Shaping a nanobody against a DUF3081 domain-containing protein

A tyrosine stands on one of the strands of the target, a DUF3081 domain-containing protein, offering both an aromatic face and a hydroxyl group. Around it lie histidines and hydrophobic side chains, with two glutamates in loops toward one end of the site.

Target sequence: MKHTLLRIANELNELILHSDARIECQFARHNDETFTVYLLHFDDRYELCISHLSISTNYSDEEAQEIYEQMKRVIAGEELINE

Starting nanobody: QVQLVESGGGLVQAGDSLRLSCAASGRTFSDYLFAWFRQAPGKEREFVAAIIVKDDVTYYADSVRGRFTISKDNAKNTVNLRMNSLKSEDTAIYYCAAKRVKGNDDEDPDSPRGYWGQGTQVTVSS

The two are predicted to dock like this:
Amino acid sequence: MKHTLLRIANELNELILHSDARIECQFARHNDETFTVYLLHFDDRYELCISHLSISTNYSDEEAQEIYEQMKRVIAGEELINE
Amino acid sequence: QVQLVESGGGLVQAGDSLRLSCAASGRTFSDYLFAWFRQAPGKEREFVAAIIVKDDVTYYADSVRGRFTISKDNAKNTVNLRMNSLKSEDTAIYYCAAKRVKGNDDEDPDSPRGYWGQGTQVTVSS
Repeated sequence: MKHTLLRIANELNELILHSDARIECQFARHNDETFTVYLLHFDDRYELCISHLSISTNYSDEEAQEIYEQMKRVIAGEELINE
Repeated sequence: QVQLVESGGGLVQAGDSLRLSCAASGRTFSDYLFAWFRQAPGKEREFVAAIIVKDDVTYYADSVRGRFTISKDNAKNTVNLRMNSLKSEDTAIYYCAAKRVKGNDDEDPDSPRGYWGQGTQVTVSS
């Protein structure tokens, strides 16, 4: 999963370069040695002006793929993050 | 429900440091994203910093990055904002806000707007 998350993080960063959305991508290592990719979306339509999606190394491939597809739609401006 | 109380505001000189605290009471602290906002007179409220408590993921507005630090204290159920190298532009009322971020475990319909504190004044004289 670590290599999959790195590939996802790199792909997200490329998509962010071509988007007008206010997006940050973070790749974080945790104390329990899990890794997480965070997509942070800043938009005034959220009640706290920010929302996020994440994929962790302990997710299944199916969960990771589903969240990644949602991340792409958010970067493309096609939807907001459901909370 | 969650109640938020800010503290630690005051009058300081440019270049000084100040620490704000947001005490949270109620539900599970670790399930929340906390954010600090500020509003200066005649301006719109603006985002300052946020923390995803469970994972210690932090992020900052560009205007405060490198000067402000958001952190948590799980023992006290508080979120803190340490503000270093304060400038006159940082003068504002600072608000703590929180929203649950643990999936669809939002059993409280009034949480869609999040929870907000009453604010604490920070004044930075030049």

All structures and outcomes here come from computer prediction, and none is measured. Numbering runs sequentially along each chain, without an antibody scheme.

In the starting model, the binder's CDR2 loop lies across target Tyr38, Leu40 and Phe42, its CDR1 touches target Ile50, and its CDR3 and framework meet target Leu48. Every substitution is in the binder. Each candidate is compared with the parent sequence, the best design so far, and is dropped unless it improves on it.

Q: Consider serine in place of Thr28, arginine in place of Lys99 and tyrosine in place of Arg113. Do they raise, lower or preserve predicted binding?

A: They lower it. In the parent, Lys99 forms salt bridges with target Glu47 and Glu83, Arg113 grazes Glu47, and Thr28 has no lasting contact. The candidate cannot be placed reliably, but losing a positive charge near the glutamates may contribute.

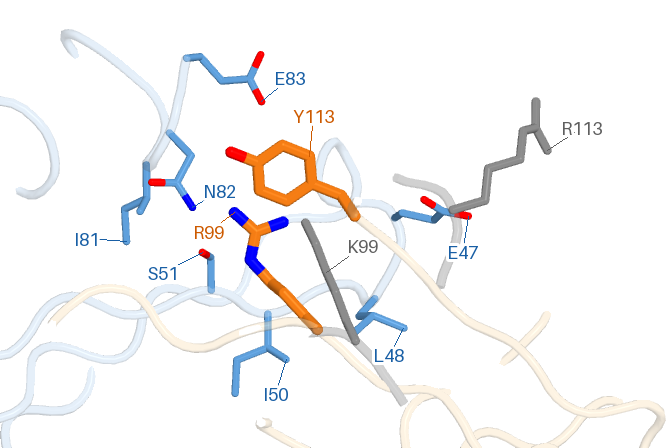
Arginine in place of Lys99 and tyrosine in place of Arg113 near target Glu47, Leu48 and Glu83, with old side chains gray, new ones orange and target residues blue. Here and below, any dashes link polar atoms that lie close in one sampled model; the discussion ignores those that don't recur across predictions.

Q: What happens to predicted binding with tryptophan in place of Val57, tryptophan in place of Gly103 and histidine in place of Ser111?

A: It likely goes down. Of the original three, only Val57 holds a contact, against target Tyr38. Tryptophan may be too bulky there, though the model settles on no clear arrangement.

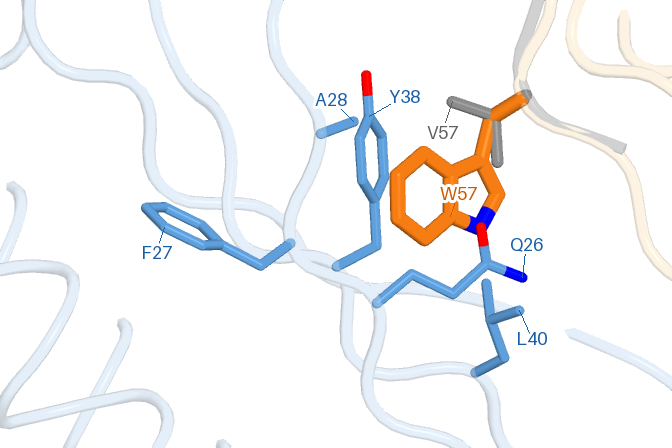
Tryptophan in place of Val57, overlaid on the parent's pose, near target Gln26, Tyr38 and Leu40.

Q: With threonine in place of Val57, aspartate in place of Tyr59 and glycine in place of Lys99, is the candidate predicted to bind more strongly?

A: No, it appears to bind much more weakly, and its position is uncertain. The parent's Tyr59 covers target Leu40, Phe42 and Ile50, a greasy patch ill suited to aspartate. Glycine also gives up the salt bridges of Lys99, and threonine puts a polar group beside target Tyr38.

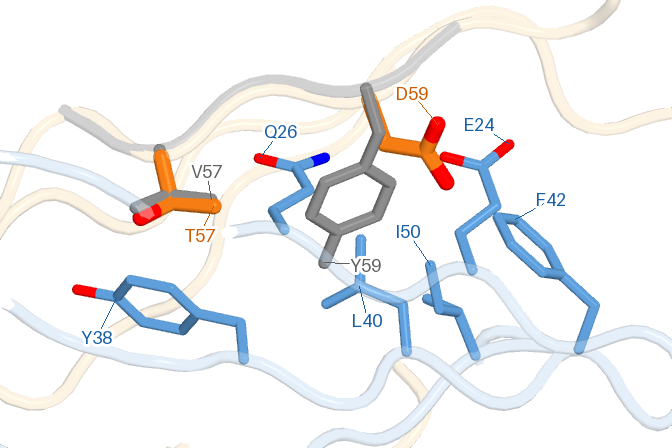
Aspartate in place of Tyr59 and threonine in place of Val57, overlaid on the parent's pose, near target Tyr38, Leu40, Phe42 and Ile50.

Q: What's the predicted verdict on glutamine in place of Ile52 and arginine in place of Val57?

A: Unfavorable: weaker binding is expected. Binder Ile52 rests on target His52, and Val57 on target Tyr38. No dependable model emerges, but these rings may prefer compact hydrophobic partners to long polar ones.

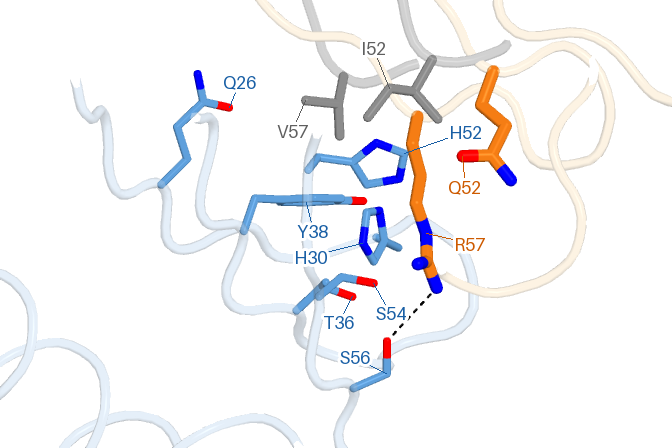
Arginine in place of Val57 and glutamine in place of Ile52, near target Gln26, Tyr38 and His52.

Q: If isoleucine in place of Val57, arginine in place of Lys99 and tyrosine in place of Gly114 were the only differences from the parent, would predicted binding remain the same?

A: No, it would increase, and this candidate becomes the parent sequence. Isoleucine, one carbon larger than valine, keeps target Tyr38 and reaches Leu40. Where glycine only brushed target Glu47, Tyr114 lies against Glu47 and Leu48 and hydrogen-bonds to Glu83. Arg99 keeps the salt bridge to Glu83 but gives up Glu47 and Leu48, while binder Phe47 gains target Cys49. Arg99 also appeared in a weaker candidate, so the credit belongs to the combination.

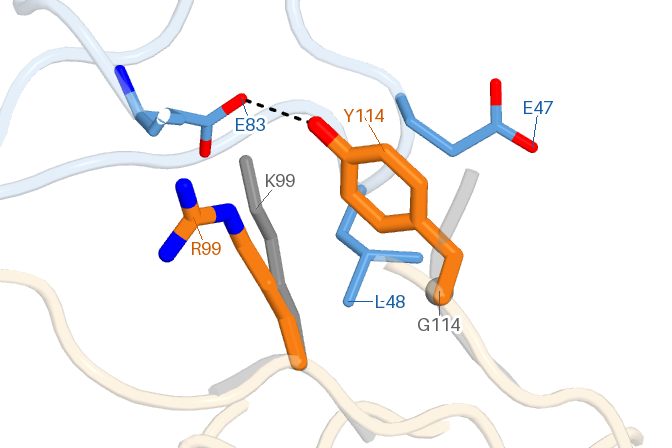
Arginine in place of Lys99 and tyrosine in place of Gly114, beside target Glu47, Leu48 and Glu83.

Q: Would asparagine in place of Ser30, asparagine in place of Asp31 and glycine in place of Asp106 be a gain or a loss for predicted binding?

A: A gain, and all three carry forward. None of these positions holds on to the target before or after, so contacts do not explain it. Shedding two negative charges may help against an acidic target.

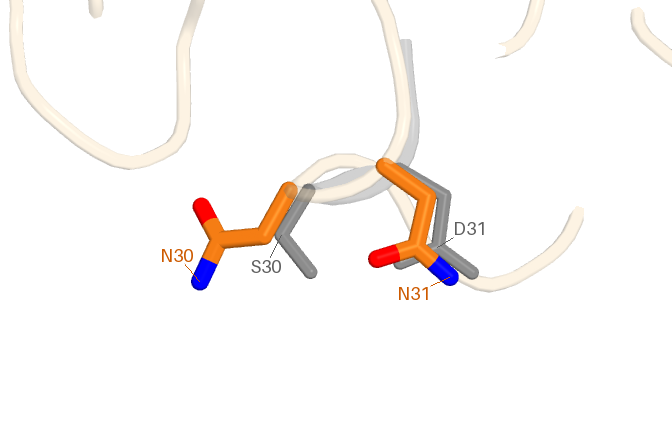
Asparagine in place of both Ser30 and Asp31, with no target residue near enough to draw.

Q: Consider phenylalanine in place of Leu33, alanine in place of Asp55 and lysine in place of Arg99. Do they raise, lower or preserve predicted binding?

A: They lower it sharply. Phenylalanine keeps target Ile50 and adds Leu48, and lysine still pairs with Glu83. Alanine touches target Tyr38 but cannot make the hydrogen bonds of Asp55 to His30 and Tyr38, a plausible cost. Binder Ile57 also loses target Leu40, and binder Thr58 its backbone hydrogen bond to target Gln26.

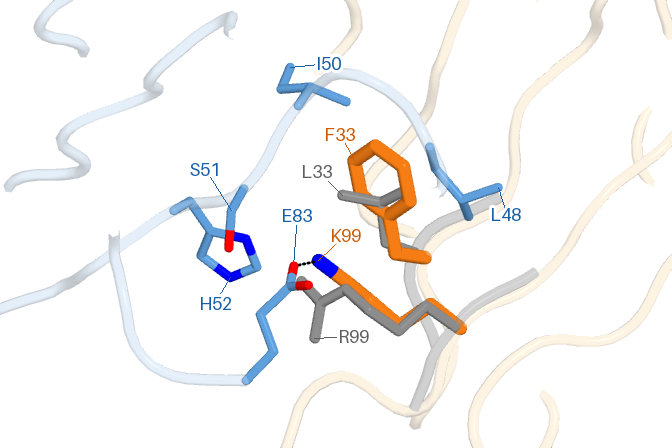
Lysine in place of Arg99 and phenylalanine in place of Leu33, near target Leu48, Ile50 and Glu83.

Q: What happens to predicted binding with phenylalanine in place of Leu33, tyrosine in place of Ala98 and tryptophan in place of Arg113?

A: It likely goes far down. In the parent, Leu33 meets target Ile50, Ala98 skims Leu48, and Arg113 leans on Glu83. Three new rings may crowd this area, although the model is too uncertain to show it.

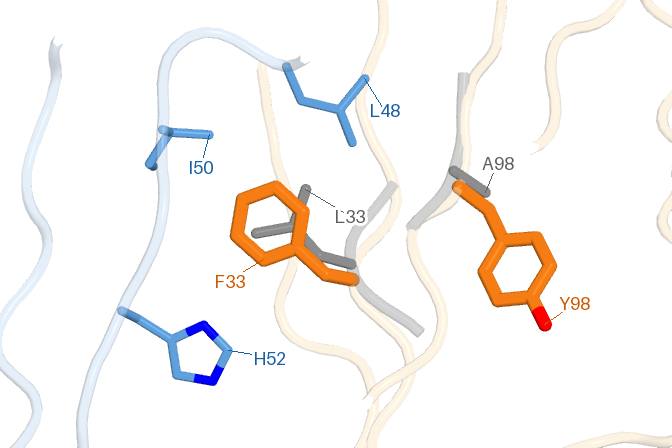
Phenylalanine in place of Leu33 and tyrosine in place of Ala98, near target Leu48, Ile50 and His52.

Q: With phenylalanine in place of Leu33, glutamate in place of Asp55 and glutamate in place of Tyr114, is the candidate predicted to bind more strongly?

A: No, it appears to bind far more weakly, with no trustworthy placement. Glu114 would trade a ring for a negative charge beside target Glu47 and Glu83, inviting repulsion. The other substitutions enlarge the side chains facing target Ile50 and His30.

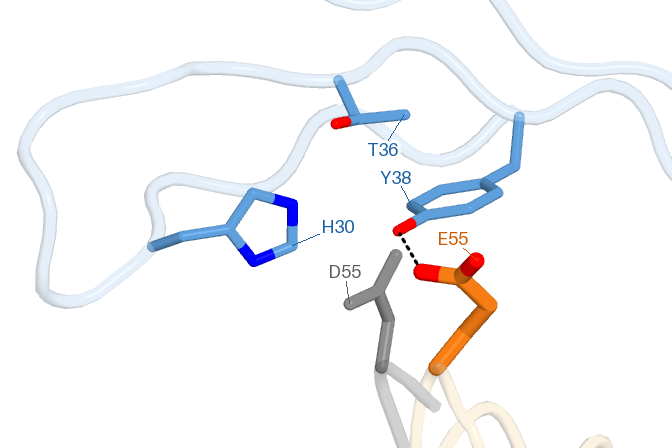
Glutamate in place of Asp55, near target His30, Thr36 and Tyr38.

Q: What's the predicted verdict on proline in place of Asp55 and valine in place of Ile57?

A: Unfavorable: much weaker binding is expected. Proline keeps none of the aspartate's contacts with target His30 and Tyr38. Valine touches only Tyr38, whereas the parent's isoleucine by now spans target Gln26, Tyr38 and Leu40. Both losses probably loosen CDR2.

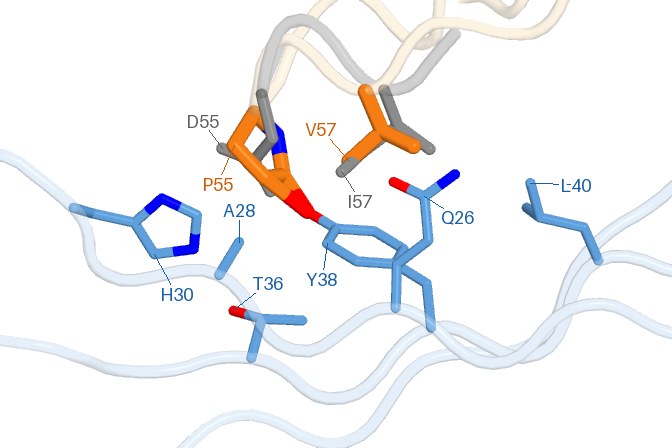
Valine in place of Ile57 and proline in place of Asp55, near target Gln26, His30, Tyr38 and Leu40.

Q: If serine in place of Asp55, isoleucine in place of Ala97 and lysine in place of Tyr114 were the only differences, would predicted binding remain the same?

A: No, it would decrease greatly. The new contacts cannot be read with confidence. Serine may be too short to link target His30 and Tyr38, and isoleucine too large where Ala97 meets target Leu48. Lysine suits the nearby glutamates in charge but lacks the tyrosine's broad face.

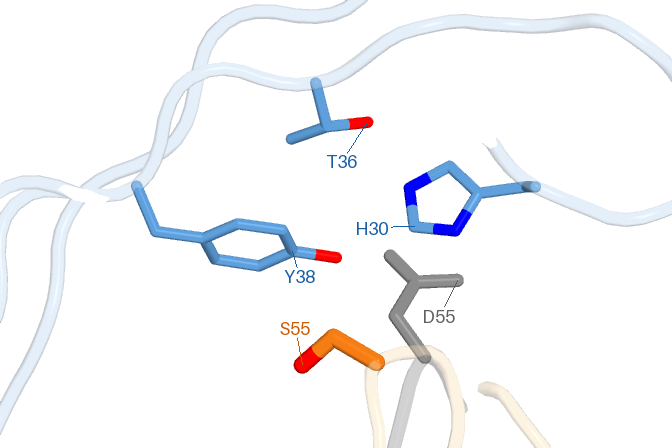
Serine in place of Asp55, near target His30, Thr36 and Tyr38.

Q: Would isoleucine in place of Leu33 and glutamate in place of Asp55 be a gain or a loss for predicted binding?

A: A large loss. Ile33 only grazes target Leu48, Ile50 and His52, where leucine sat against Ile50. Glu55 hydrogen-bonds to target Tyr38 but misses His30. Binder Arg99 gains target Leu48, yet binder Ile52 loses target Tyr38, and binder Ile57 and Thr58 both lose Gln26. Shape seems to matter even when the chemistry is conserved.

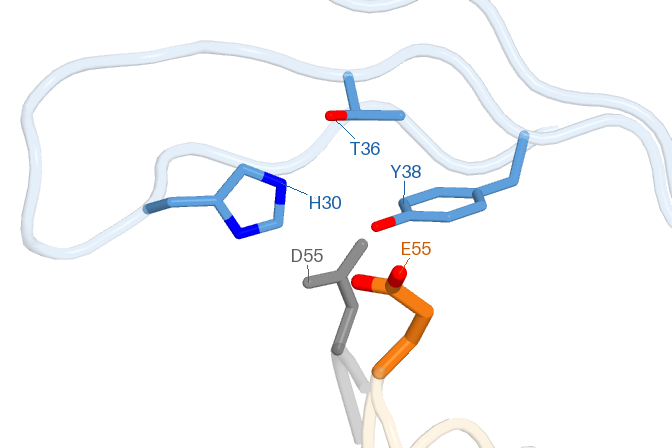
Glutamate in place of Asp55, beside target His30, Thr36 and Tyr38.

Q: Consider tyrosine in place of Leu33, threonine in place of Ile52 and arginine in place of Tyr114. Do they raise, lower or preserve predicted binding?

A: They lower it steeply, leaving the binder's position unresolved. Threonine offers less hydrophobic surface where binder Ile52 touches target Tyr38 and His52. Tyrosine may fit poorly against target Ile50, and arginine removes the ring over target Leu48.

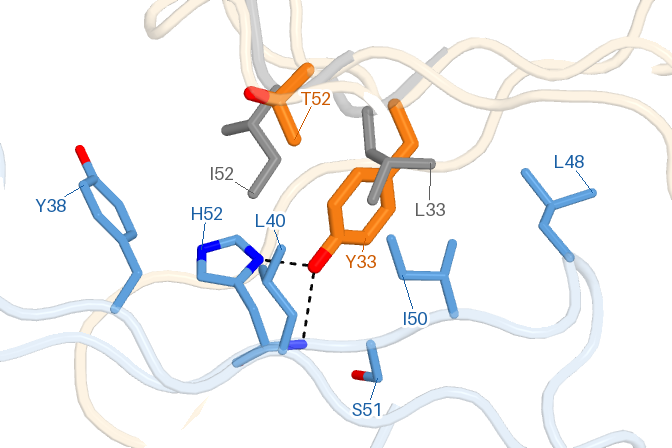
Tyrosine in place of Leu33 and threonine in place of Ile52, near target Tyr38, Ile50 and His52.

Q: What happens to predicted binding with phenylalanine in place of Asp55 and arginine in place of Tyr114?

A: It likely drops a long way. Phe55 lies on target Tyr38 without either hydrogen bond. Arg114 forms a salt bridge with target Glu47 but leaves Leu48 and Glu83. Binder Leu33 and Arg99 pick up Leu48, while binder Ile52, Thr58 and Trp116 lose links to target Tyr38, Gln26 and Glu47 respectively. The new salt bridge apparently cannot make up for all this.

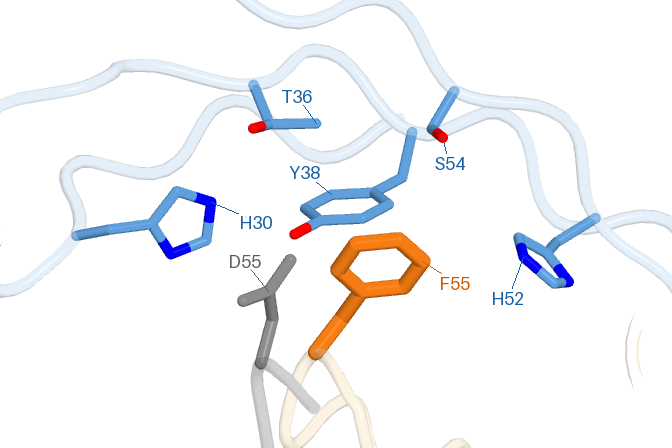
Phenylalanine in place of Asp55, near target His30, Tyr38 and His52.

Q: With glycine in place of Thr28 and leucine in place of Gly103, is the candidate predicted to bind more strongly?

A: Yes, it appears to, and it becomes the parent sequence. Neither position makes a lasting contact in either version, so the cause is unclear. An effect on the shapes of CDR1 and CDR3 is possible.

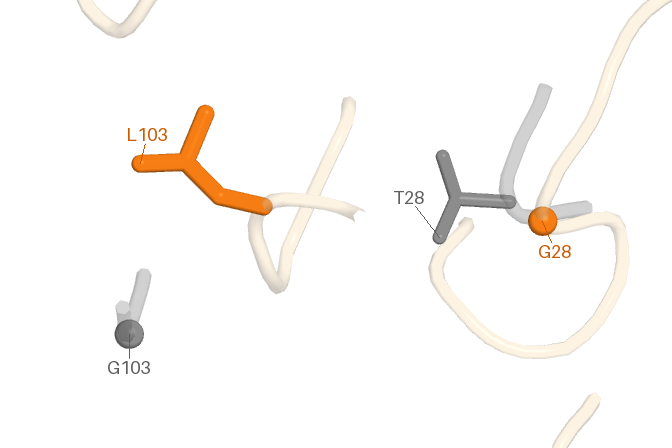
Glycine in place of Thr28 and leucine in place of Gly103, with no target residue within drawing range.

Q: What's the predicted verdict on glycine in place of Thr58 and isoleucine in place of Tyr114?

A: Unfavorable: far weaker binding is expected. Ile114 still touches target Glu47 and Leu48 but cannot hydrogen-bond to Glu83. Gly58 loses the backbone hydrogen bond to target Gln26, perhaps through added flexibility. Small gains at target Ile50 and Leu48 come with losses at Cys49 and Tyr38, and binder Asp55 no longer hydrogen-bonds to target His30.

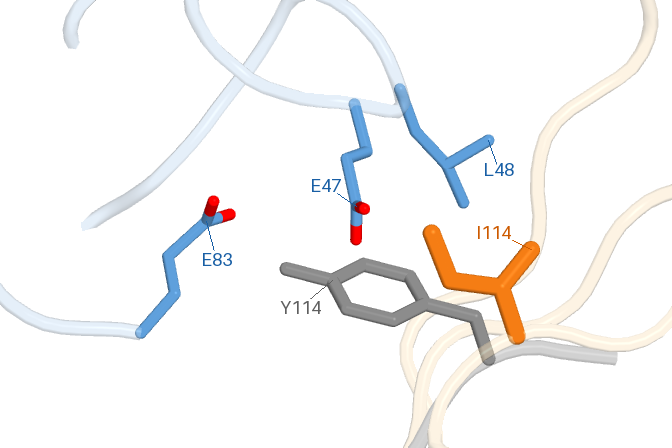
Isoleucine in place of Tyr114, beside target Glu47, Leu48 and Glu83.

Q: If leucine in place of Tyr59 and phenylalanine in place of Tyr114 were the only differences, would predicted binding remain the same?

A: No, it would decrease greatly. Leu59 keeps target Leu40, Phe42 and Ile50 but not the parent's contact with Glu24. Phe114 touches target Glu47, Leu48 and Glu83 without the hydrogen bond, and binder Phe47 loses target Cys49. With most hydrophobic contact intact, the tyrosines' polar tips may be what is missed, though their effects cannot be separated.

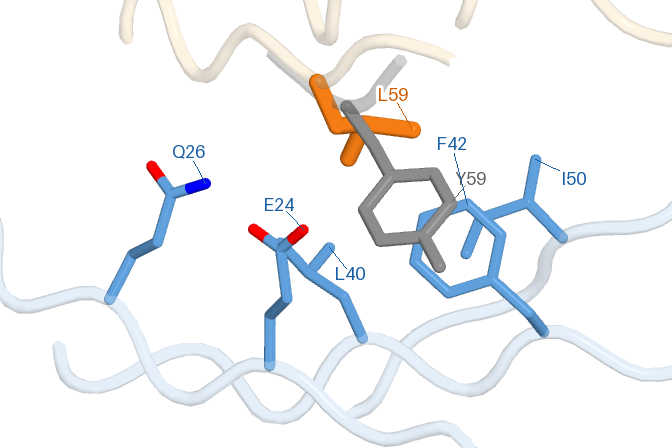
Leucine in place of Tyr59, near target Glu24, Leu40, Phe42 and Ile50.

Q: Would alanine in place of Leu33 and tryptophan in place of Tyr114 be a gain or a loss for predicted binding?

A: A heavy loss, and the complex is poorly defined. Alanine probably falls short of target Ile50, while tryptophan is bulkier than tyrosine and lacks the hydroxyl that meets target Glu83.

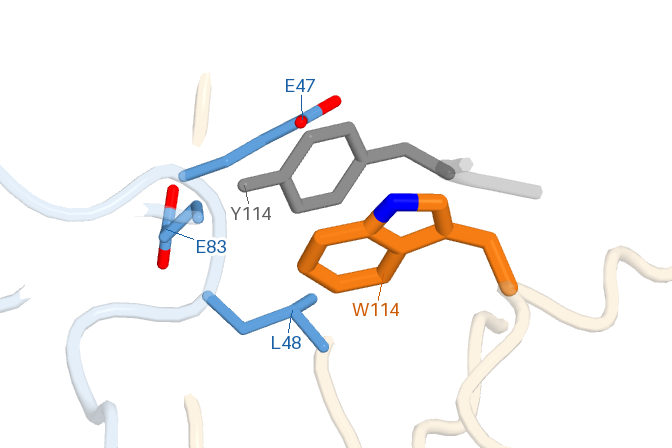
Tryptophan in place of Tyr114, near target Glu47, Leu48 and Glu83.

The best design overall carries Gly28, Asn30, Asn31, Ile57, Arg99, Leu103, Gly106 and Tyr114. It is predicted to bind far better than the starting nanobody, and its interface is modelled with confidence.

Final sequence: QVQLVESGGGLVQAGDSLRLSCAASGRGFNNYLFAWFRQAPGKEREFVAAIIVKDDITYYADSVRGRFTISKDNAKNTVNLRMNSLKSEDTAIYYCAARRVKLNDGEDPDSPRYYWGQGTQVTVSS

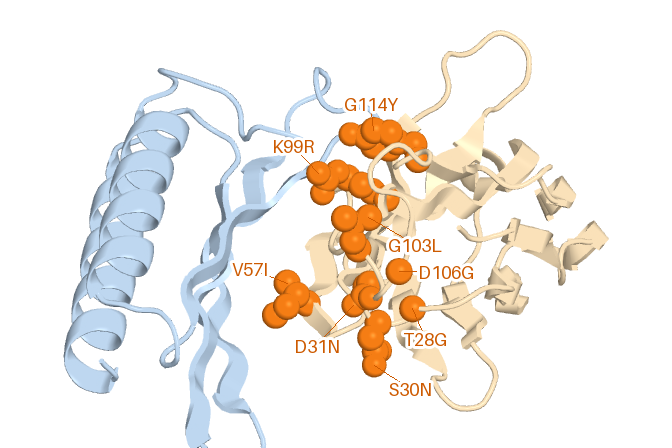
The final complex, with the target pale blue, the binder pale orange and side chains that differ from the start as orange spheres.

What does this target want? Every candidate combines substitutions, so each preference is an inference. Around target Tyr38, the predictions favor binder Asp55, whose short carboxylate hydrogen-bonds to both His30 and Tyr38, with hydrophobic isoleucines at binder positions 52 and 57. Binder Thr58 adds a backbone hydrogen bond to target Gln26.

Over target Leu40, Phe42 and Ile50, they favor the ring of binder Tyr59, supported by the medium-sized Leu33 and framework Phe47. Around target Leu48, they favor binder Phe37, Trp116 and the small Ala97, together with Tyr114, which both covers the leucine and hydrogen-bonds to target Glu83. Binder Arg99 supplies a positive partner for that glutamate, and Arg113 hydrogen-bonds to its backbone.

The predictions argue against replacing binder Leu33, Asp55, Tyr59 or Tyr114, even with close relatives, since every candidate that does so fares far worse. They also discourage polar or very bulky side chains at binder position 57 and added negative charge beside the target's glutamates. Loop positions outside the interface remain worth varying, although contacts give little guidance there.